Q: The target is a DUF5348 domain-containing protein from Treponema: MAKETITGQLTFDINSGKFWITEAEEGAPLTSLEFGDTFEVFCNGKWVETGIEITNDDEGNLLFKLKNTNFAGILDGLEVRQEIQKP

The starting antibody Fv is: VH: QVQLVQSGAEVKKPGSSVKVSCKASGGNFNLYVISWVRQAPGQGLEYLGYIWPLVDYKNYNEKFKGRVTITADKSTSTAYMELSSLRSEDTAVYYCARFPKNPLSPDGDLIVWGQGTMVTVSS VL: DVVMTQSPLSLPVTLGQPASISCRSSQSLLTSSGNNMLNWFQQRPGQSPRRLIYKASYRDSGVPDRFSGSGSGTDFTLKISRVEAEDVGVYYCMQDRQQPYTFGQGTKLEIK

The two are predicted to dock like this:
Amino acid sequence: MAKETITGQLTFDINSGKFWITEAEEGAPLTSLEFGDTFEVFCNGKWVETGIEITNDDEGNLLFKLKNTNFAGILDGLEVRQEIQKP
Amino acid sequence: QVQLVQSGAEVKKPGSSVKVSCKASGGNFNLYVISWVRQAPGQGLEYLGYIWPLVDYKNYNEKFKGRVTITADKSTSTAYMELSSLRSEDTAVYYCARFPKNPLSPDGDLIVWGQGTMVTVSS
Amino acid sequence: DVVMTQSPLSLPVTLGQPASISCRSSQSLLTSSGNNMLNWFQQRPGQSPRRLIYKASYRDSGVPDRFSGSGSGTDFTLKISRVEAEDVGVYYCMQDRQQPYTFGQGTKLEIK
């Protein structure tokens, strides 16, 4: 099998400083996401290609945003998926 | 109990480089945003730029025209500022500070400054 | 860059009397959220700066209530209701509305 789709919830892990796709029920980490990685978020009934980026709010605070969406700030709990190569 | 402790004073010749360290203790270093500010003798404060180590996200004051490089080492909870092609007008006390804030770490609202590092550029 | 202009640059004050420092920005610091992104810092002789006021009028933790900030848009004021000996130092306004963050020239407060 050359490819696998990992589906779960987007979760920020303060200890690793990384975003993860985690299992919906138990929250177990499935795969990590790096800045610059592409993945999909479920939005308005469809999957949208996205990636994590840095932006500012209107007071200049730094925050996370998902490209091609209006999701910004707290991103935990969003339904996401990524296609990966199976070793 | 967040603390920022900087490296010691430096004397440098024109044309050389200096690298100042800023070691953080307390809290999660990945959630800090570390800024660098300098103060020439008898002068005011001048902002150099910052790093958010979580994502290696950096912003520089364009006044320094690529002479400043800001980095971080997460394994040692240390930020660095390197200034190259030093000139006599770069003589200043260099401060690191935990600023600006980010909303992922409400405890990061506390502004903390390092003790300062004197950099003297002379022949 | 946003230019921050302070006045006066030197402020001799009699102990126990009020002091007032003005700061003007070249661009509005008012955000759509209604906050003014203006800070006041105190730097005592030989020390690192310390924030006194953020968002134009909010005192930072541990700052005495004799310090107050006011203003909006482009004009801001720091007031000390009764100057104490420990207030000697240089006061800076700073905008954090947009990068690069910029400081005023500083106001040196002295007891005369």

A: All structures and binding effects here are computed predictions, untested by experiment.

Q: Numbering each chain sequentially, the first swap is VH L54T, in CDR-H2, where leucine rests against target Phe12 and Gly17. What happens?

A: Predicted binding is about the same, so the starting design remains the baseline. Threonine keeps both contacts, and VH Asn30 now meets target Ile14. A smaller, uncharged side chain seems sufficient here.

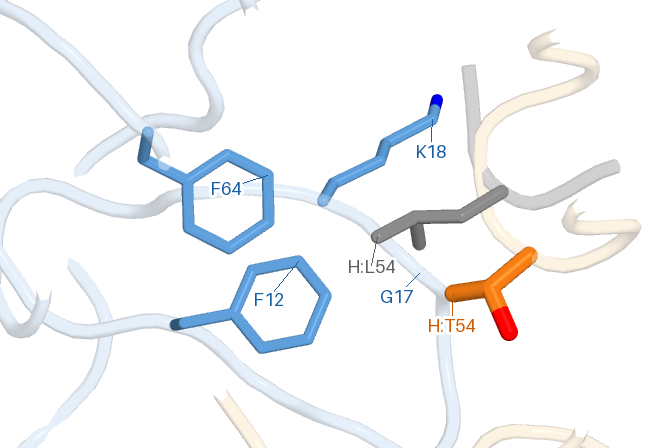
VH L54T is shown with the old side chain gray, the new one orange, and target Phe12, Gly17, Lys18 and Phe64 blue. Throughout, dashed lines are the polar contacts of just the one model drawn; the text follows the consensus of the predictions, so the two can differ.

Q: VH Leu104, in CDR-H3, only grazes target Ile74. What does L104I do?

A: It is predicted to be tolerated, and the baseline stays. Isoleucine lies against target Phe12 and Ile14, but rearranging a hydrophobic side chain of the same size apparently adds little.

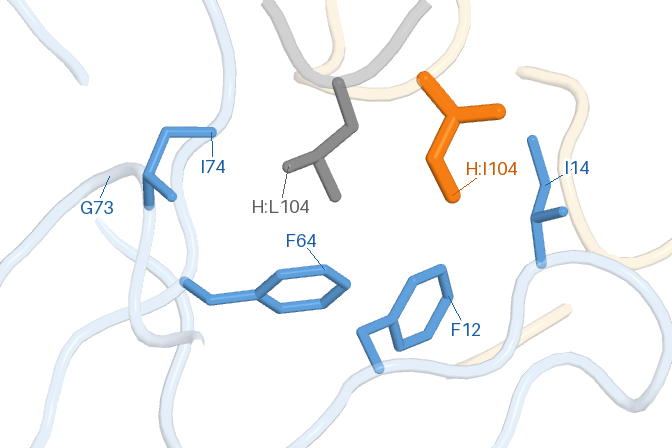
VH L104I is shown with target Phe12, Ile14, Phe64 and Ile74.

Q: And VH Y57K, in CDR-H2, where tyrosine leans on target Ile54?

A: The modelled interface holds level, so tyrosine stays. Lysine also reaches Ile54, probably using its hydrocarbon stem in place of the ring.

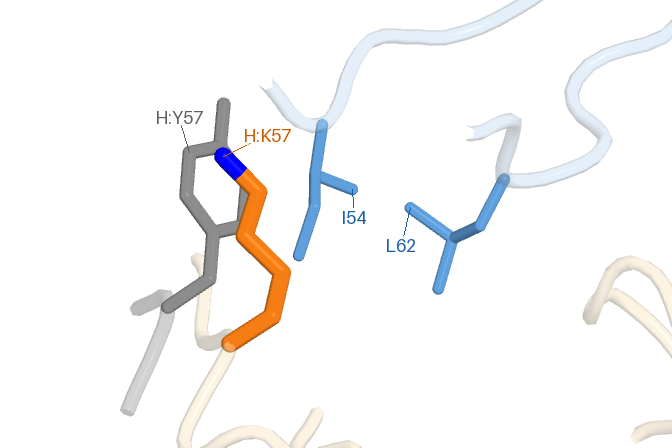
VH Y57K is shown with target Ile54 and Leu62.

Q: The next round pairs VL S33K and R97K. Ser33, in CDR-L1, hydrogen-bonds to target Asp58, while Arg97, in CDR-L3, has no lasting contact. How do they fare?

A: Predicted binding is stronger, and both enter the baseline. VL Lys33 forms a salt bridge with target Asp57 and touches Glu59. VL Lys97 makes a backbone-to-backbone hydrogen bond with target Gly60, which VH Lys101 now touches too. A positive charge plausibly suits this acidic loop, but the round cannot separate the swaps.

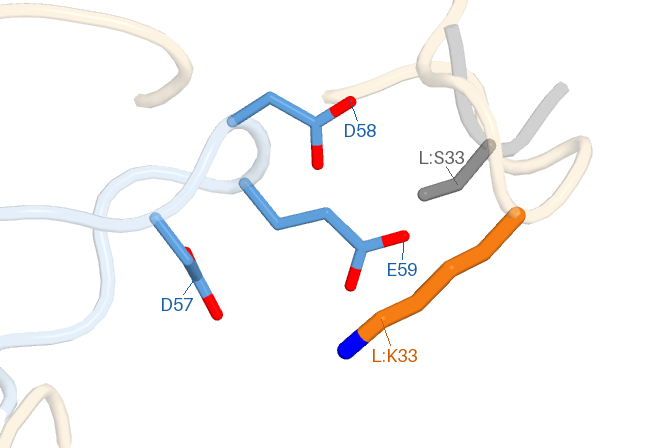
VL S33K is shown with target Asp57, Asp58 and Glu59.

Q: What about VH N102F with VL M37Y? The CDR-H3 asparagine brushes target Leu62, and the CDR-L1 methionine sits against target Glu59.

A: The modelled interface deteriorates, so neither is kept. VL Tyr37 adds a hydrogen bond to Glu59, but VH Phe102 finds no steady partner. Backbone hydrogen bonds from VH Lys101 to target Leu62 and from VL Ser32 to target Asp58 disappear, as does the VL Lys33 salt bridge. Either ring may be displacing its neighbours.

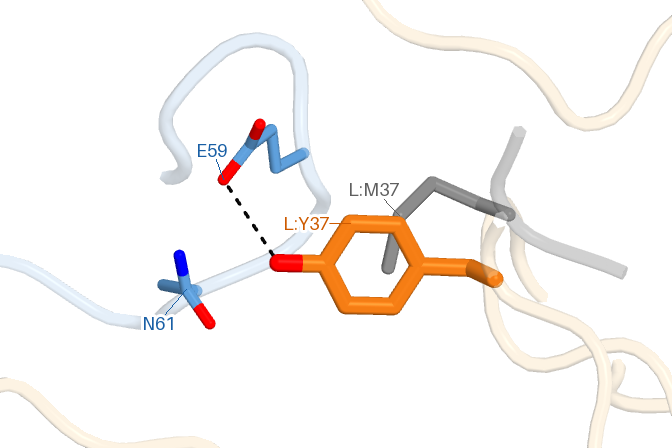
VL M37Y is shown with target Glu59 and Asn61.

Q: VL Ser32, in CDR-L1, holds target Asp58 through backbone and side-chain hydrogen bonds. What follows from S32D?

A: Predicted binding hardly changes, and serine stays. Aspartate keeps the backbone bond but brings like charges together. VH Lys101 and VL Lys97 lose their contacts with target Gly60, while VH Val55 gains one with target Ile54. The backbone bond may matter more than the serine hydroxyl.

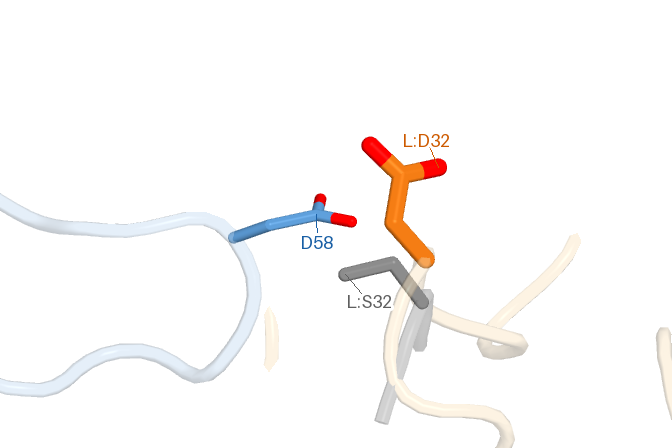
VL S32D is shown with target Asp58.

Q: In this baseline, VH Leu104 touches target Phe12 and Ile14, and VL Met37 touches target Glu59. What do VH L104Y and VL M37I do together?

A: The pair is predicted to be advantageous and is carried forward. VH Tyr104 spans target Phe12, Ile14, Phe64 and Ile74, while VL Ile37 stays against Glu59. VH Asn30, Val33 and Val55 gain contacts, though the VL Lys33 salt bridge goes. Fuller coverage of the hydrophobic patch is a plausible reason, but either swap could contribute.

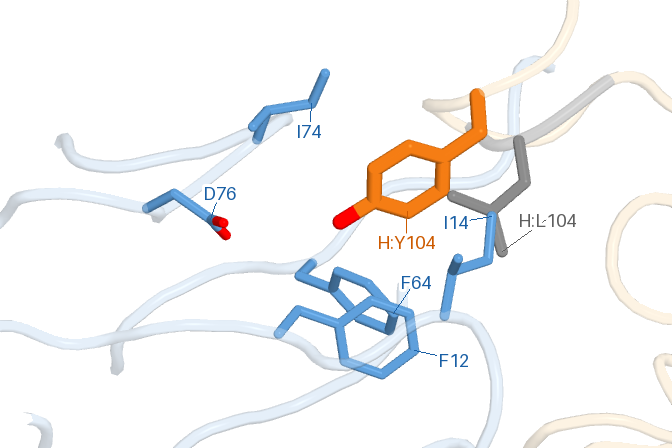
VH L104Y is shown with target Phe12, Ile14, Phe64, Ile74 and Asp76.

Q: VH Trp52, in CDR-H2, lies across target Leu62 and Phe64. How does W52V compare?

A: Predicted binding is much weaker, so tryptophan stays. Valine merely skims target Ile54. VH Asn30 and Leu54 lose hold of target Ile14, and VH Tyr57 leaves target Leu62. The broad ring probably both covers these hydrophobic strand residues and supports its neighbours.

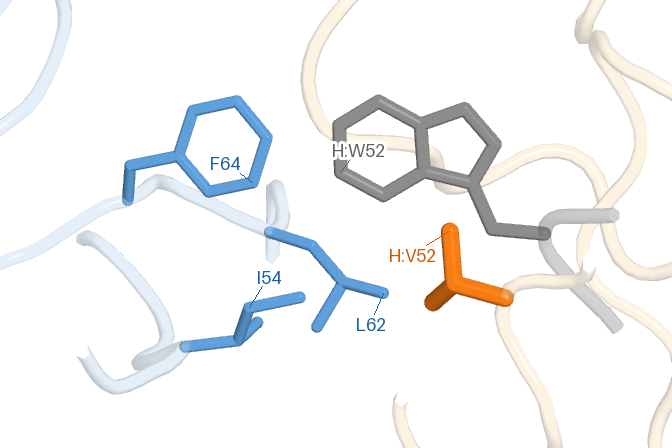
VH W52V is shown with target Ile54, Leu62 and Phe64.

Q: VH Leu54 now contacts target Phe12, Ile14 and Gly17. What about L54E?

A: By the model, this variant is far less likely to bind, and it is dropped. Glutamate retains only Gly17, and VH Val55 also loses target Phe12. Gains elsewhere, including a hydrogen bond from VH Tyr104 to target Asp76, do not compensate. A charge, which prefers water, probably fits poorly beside these nonpolar residues.

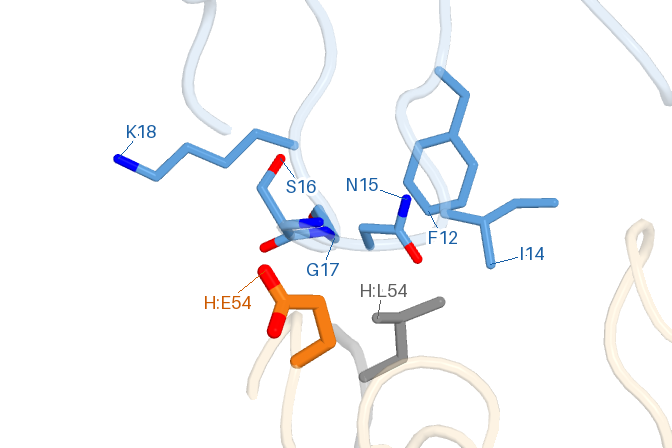
VH L54E is shown with target Phe12, Ile14, Gly17 and their neighbours.

Q: Suppose that leucine changes through VH L54Y, alongside VL K33L, where lysine rests on target Glu59?

A: Predicted binding is weaker, and the baseline stands. VH Tyr54 meets target Gly17, Lys18 and Phe64 but leaves Phe12 and Ile14, while VL Leu33 still touches Glu59. The ring may be too bulky for leucine's place, although its effect is not isolated.

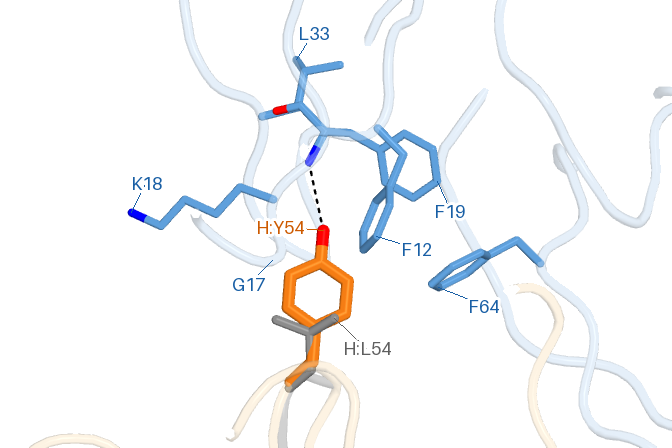
VH L54Y is shown with target Phe12, Gly17, Lys18 and Phe64, with the old binder laid onto the new pose.

Q: What does VL S32Y do, given serine's hydrogen bonds to target Asp58?

A: It is predicted to be tolerated, without changing the baseline. Tyrosine keeps just the backbone bond, and VL Lys97 gains a salt bridge to Asp58. As with aspartate, the side chain's identity seems secondary.

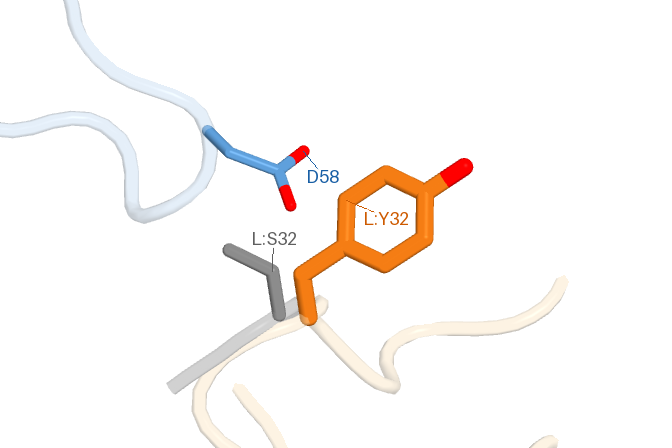
VL S32Y is shown with target Asp58.

Q: In CDR-H3, VH Pro103 touches target Leu63, and VH Tyr104 covers target Phe12, Ile14, Phe64 and Ile74. What of P103W with Y104D?

A: The modelled interface deteriorates, and both are set aside. VH Trp103 reaches target Phe12, Leu63 and Phe64 and bonds backbone to backbone with Leu62, but VH Asp104 scarcely reaches target Ile14. Trading an aromatic ring for a charge at this patch likely costs more than tryptophan supplies, though neither swap is assessed alone.

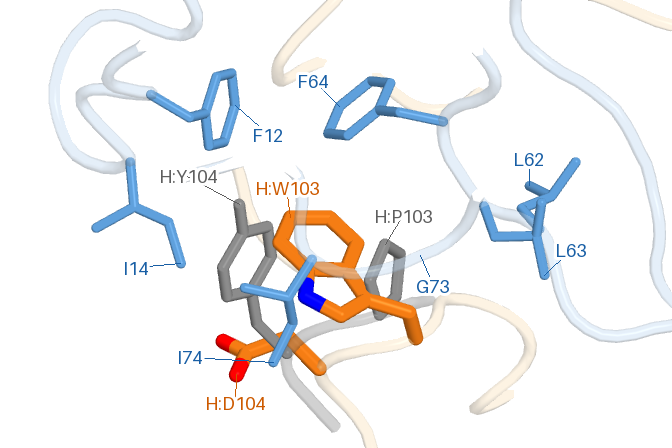
VH P103W and Y104D are shown with target Phe12, Ile14, Leu62, Leu63, Phe64 and Ile74.

Q: In CDR-L1, VL Thr31 touches target Asp58 and Glu59, hydrogen-bonding to the latter, which VL Lys33 also touches. What happens with T31S and K33S?

A: Predicted binding is much the same, so the baseline holds. VL Ser31 keeps the hydrogen bond and contact with Glu59, while VL Ser33 only brushes it. The hydroxyl at 31 may be what counts, and Lys33 appears dispensable in this setting.

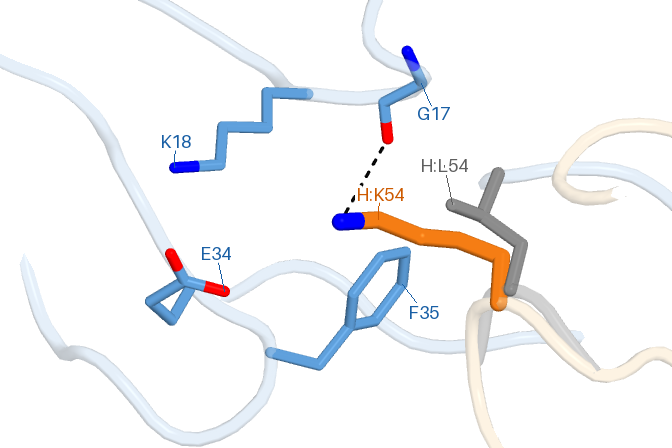
VH L54K, the subject of the following round, is shown with target Gly17, Lys18, Glu34 and Phe35, with the old binder laid onto the new pose.

Q: Ahead of that pair in the series, and from the same baseline, comes VH L54K with VL D96S. The leucine contacts target Phe12, Ile14 and Gly17, and the CDR-L3 aspartate grazes target Glu59 and Gly60. What is the result?

A: Predicted binding is far weaker, and neither is kept. VH Lys54 touches target Gly17 and hydrogen-bonds to its backbone but loses Phe12 and Ile14. VL Ser96 remains peripheral. The resemblance to L54E suggests that either charge is unwelcome at VH 54, though D96S may contribute.

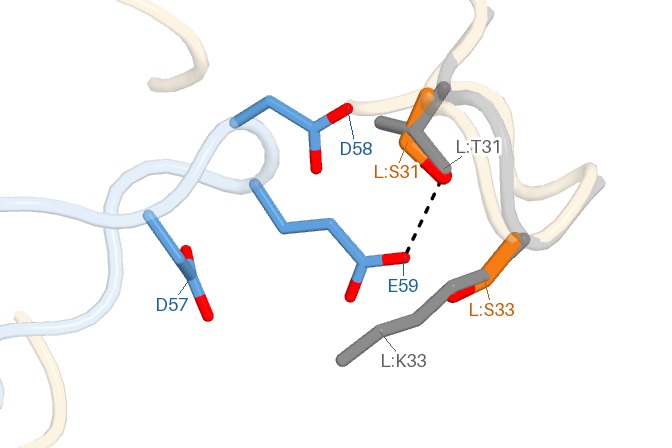
VL T31S and K33S are shown with target Asp57, Asp58 and Glu59.

Q: And VL T31R, replacing the threonine that touches target Asp58 and hydrogen-bonds to Glu59?

A: The swap is predicted to be severely damaging, so threonine stays. Arginine touches Asp58 and bonds to the backbone of target Asp57, but both it and VL Lys33 lose Glu59. A salt bridge from VL Lys55 to Glu59 does not make up for this. A compact hydroxyl seems to fit better than a long positive side chain, even beside an acidic loop.

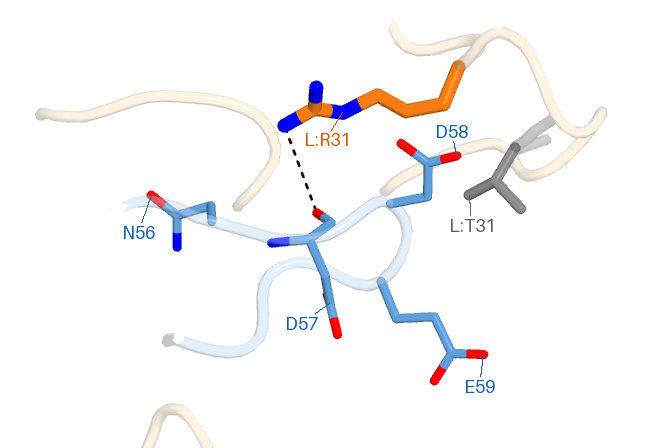
VL T31R is shown with target Asn56, Asp57, Asp58 and Glu59.

Q: VH Asn102 makes only glancing contact with target Leu62. How does N102T fare?

A: The modelled interface improves, and this becomes the baseline. Threonine's contact is just as faint. Framework VH Lys74 gains a hydrogen bond to the backbone of target Ser16, while VH Asn30, Val33 and Pro103 lose contacts. These changes do not clearly explain the gain.

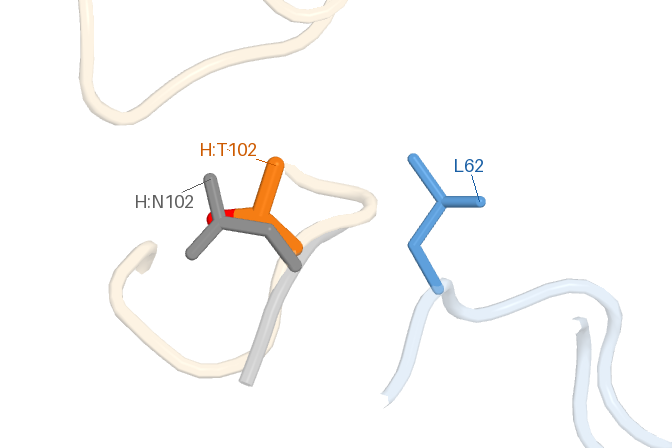
VH N102T is shown with target Leu62.

Q: Which design is best overall?

A: The one carrying VH N102T and L104Y with VL S33K, M37I and R97K. Its modelled interface is confident, and predicted binding is far stronger than at the start.

Its sequence is: VH: QVQLVQSGAEVKKPGSSVKVSCKASGGNFNLYVISWVRQAPGQGLEYLGYIWPLVDYKNYNEKFKGRVTITADKSTSTAYMELSSLRSEDTAVYYCARFPKTPYSPDGDLIVWGQGTMVTVSS VL: DVVMTQSPLSLPVTLGQPASISCRSSQSLLTSKGNNILNWFQQRPGQSPRRLIYKASYRDSGVPDRFSGSGSGTDFTLKISRVEAEDVGVYYCMQDKQQPYTFGQGTKLEIK

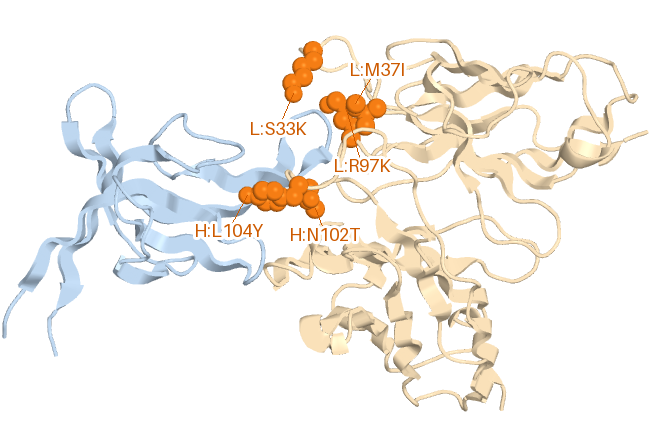
The final complex shows the target in pale blue, the binder in pale orange, and side chains that differ from the start as orange spheres.

Q: What does this target want from a binder?

A: The predictions favor hydrophobic coverage of target Phe12, Ile14, Leu62, Phe64 and Ile74. That means large aromatics at VH 52 and 104 and a modest, uncharged residue at VH 54, with VH Val55 alongside. At the target's Asp58 and Glu59 loop, they favor a small hydroxyl at VL 31 and a backbone hydrogen bond from VL 32. Threonine is preferred at VH 102, while VH 57, VL 32 and VL 33 appear more permissive. They argue against shrinking VH Trp52, placing charge at VH 54 or probably 104, and putting arginine at VL 31.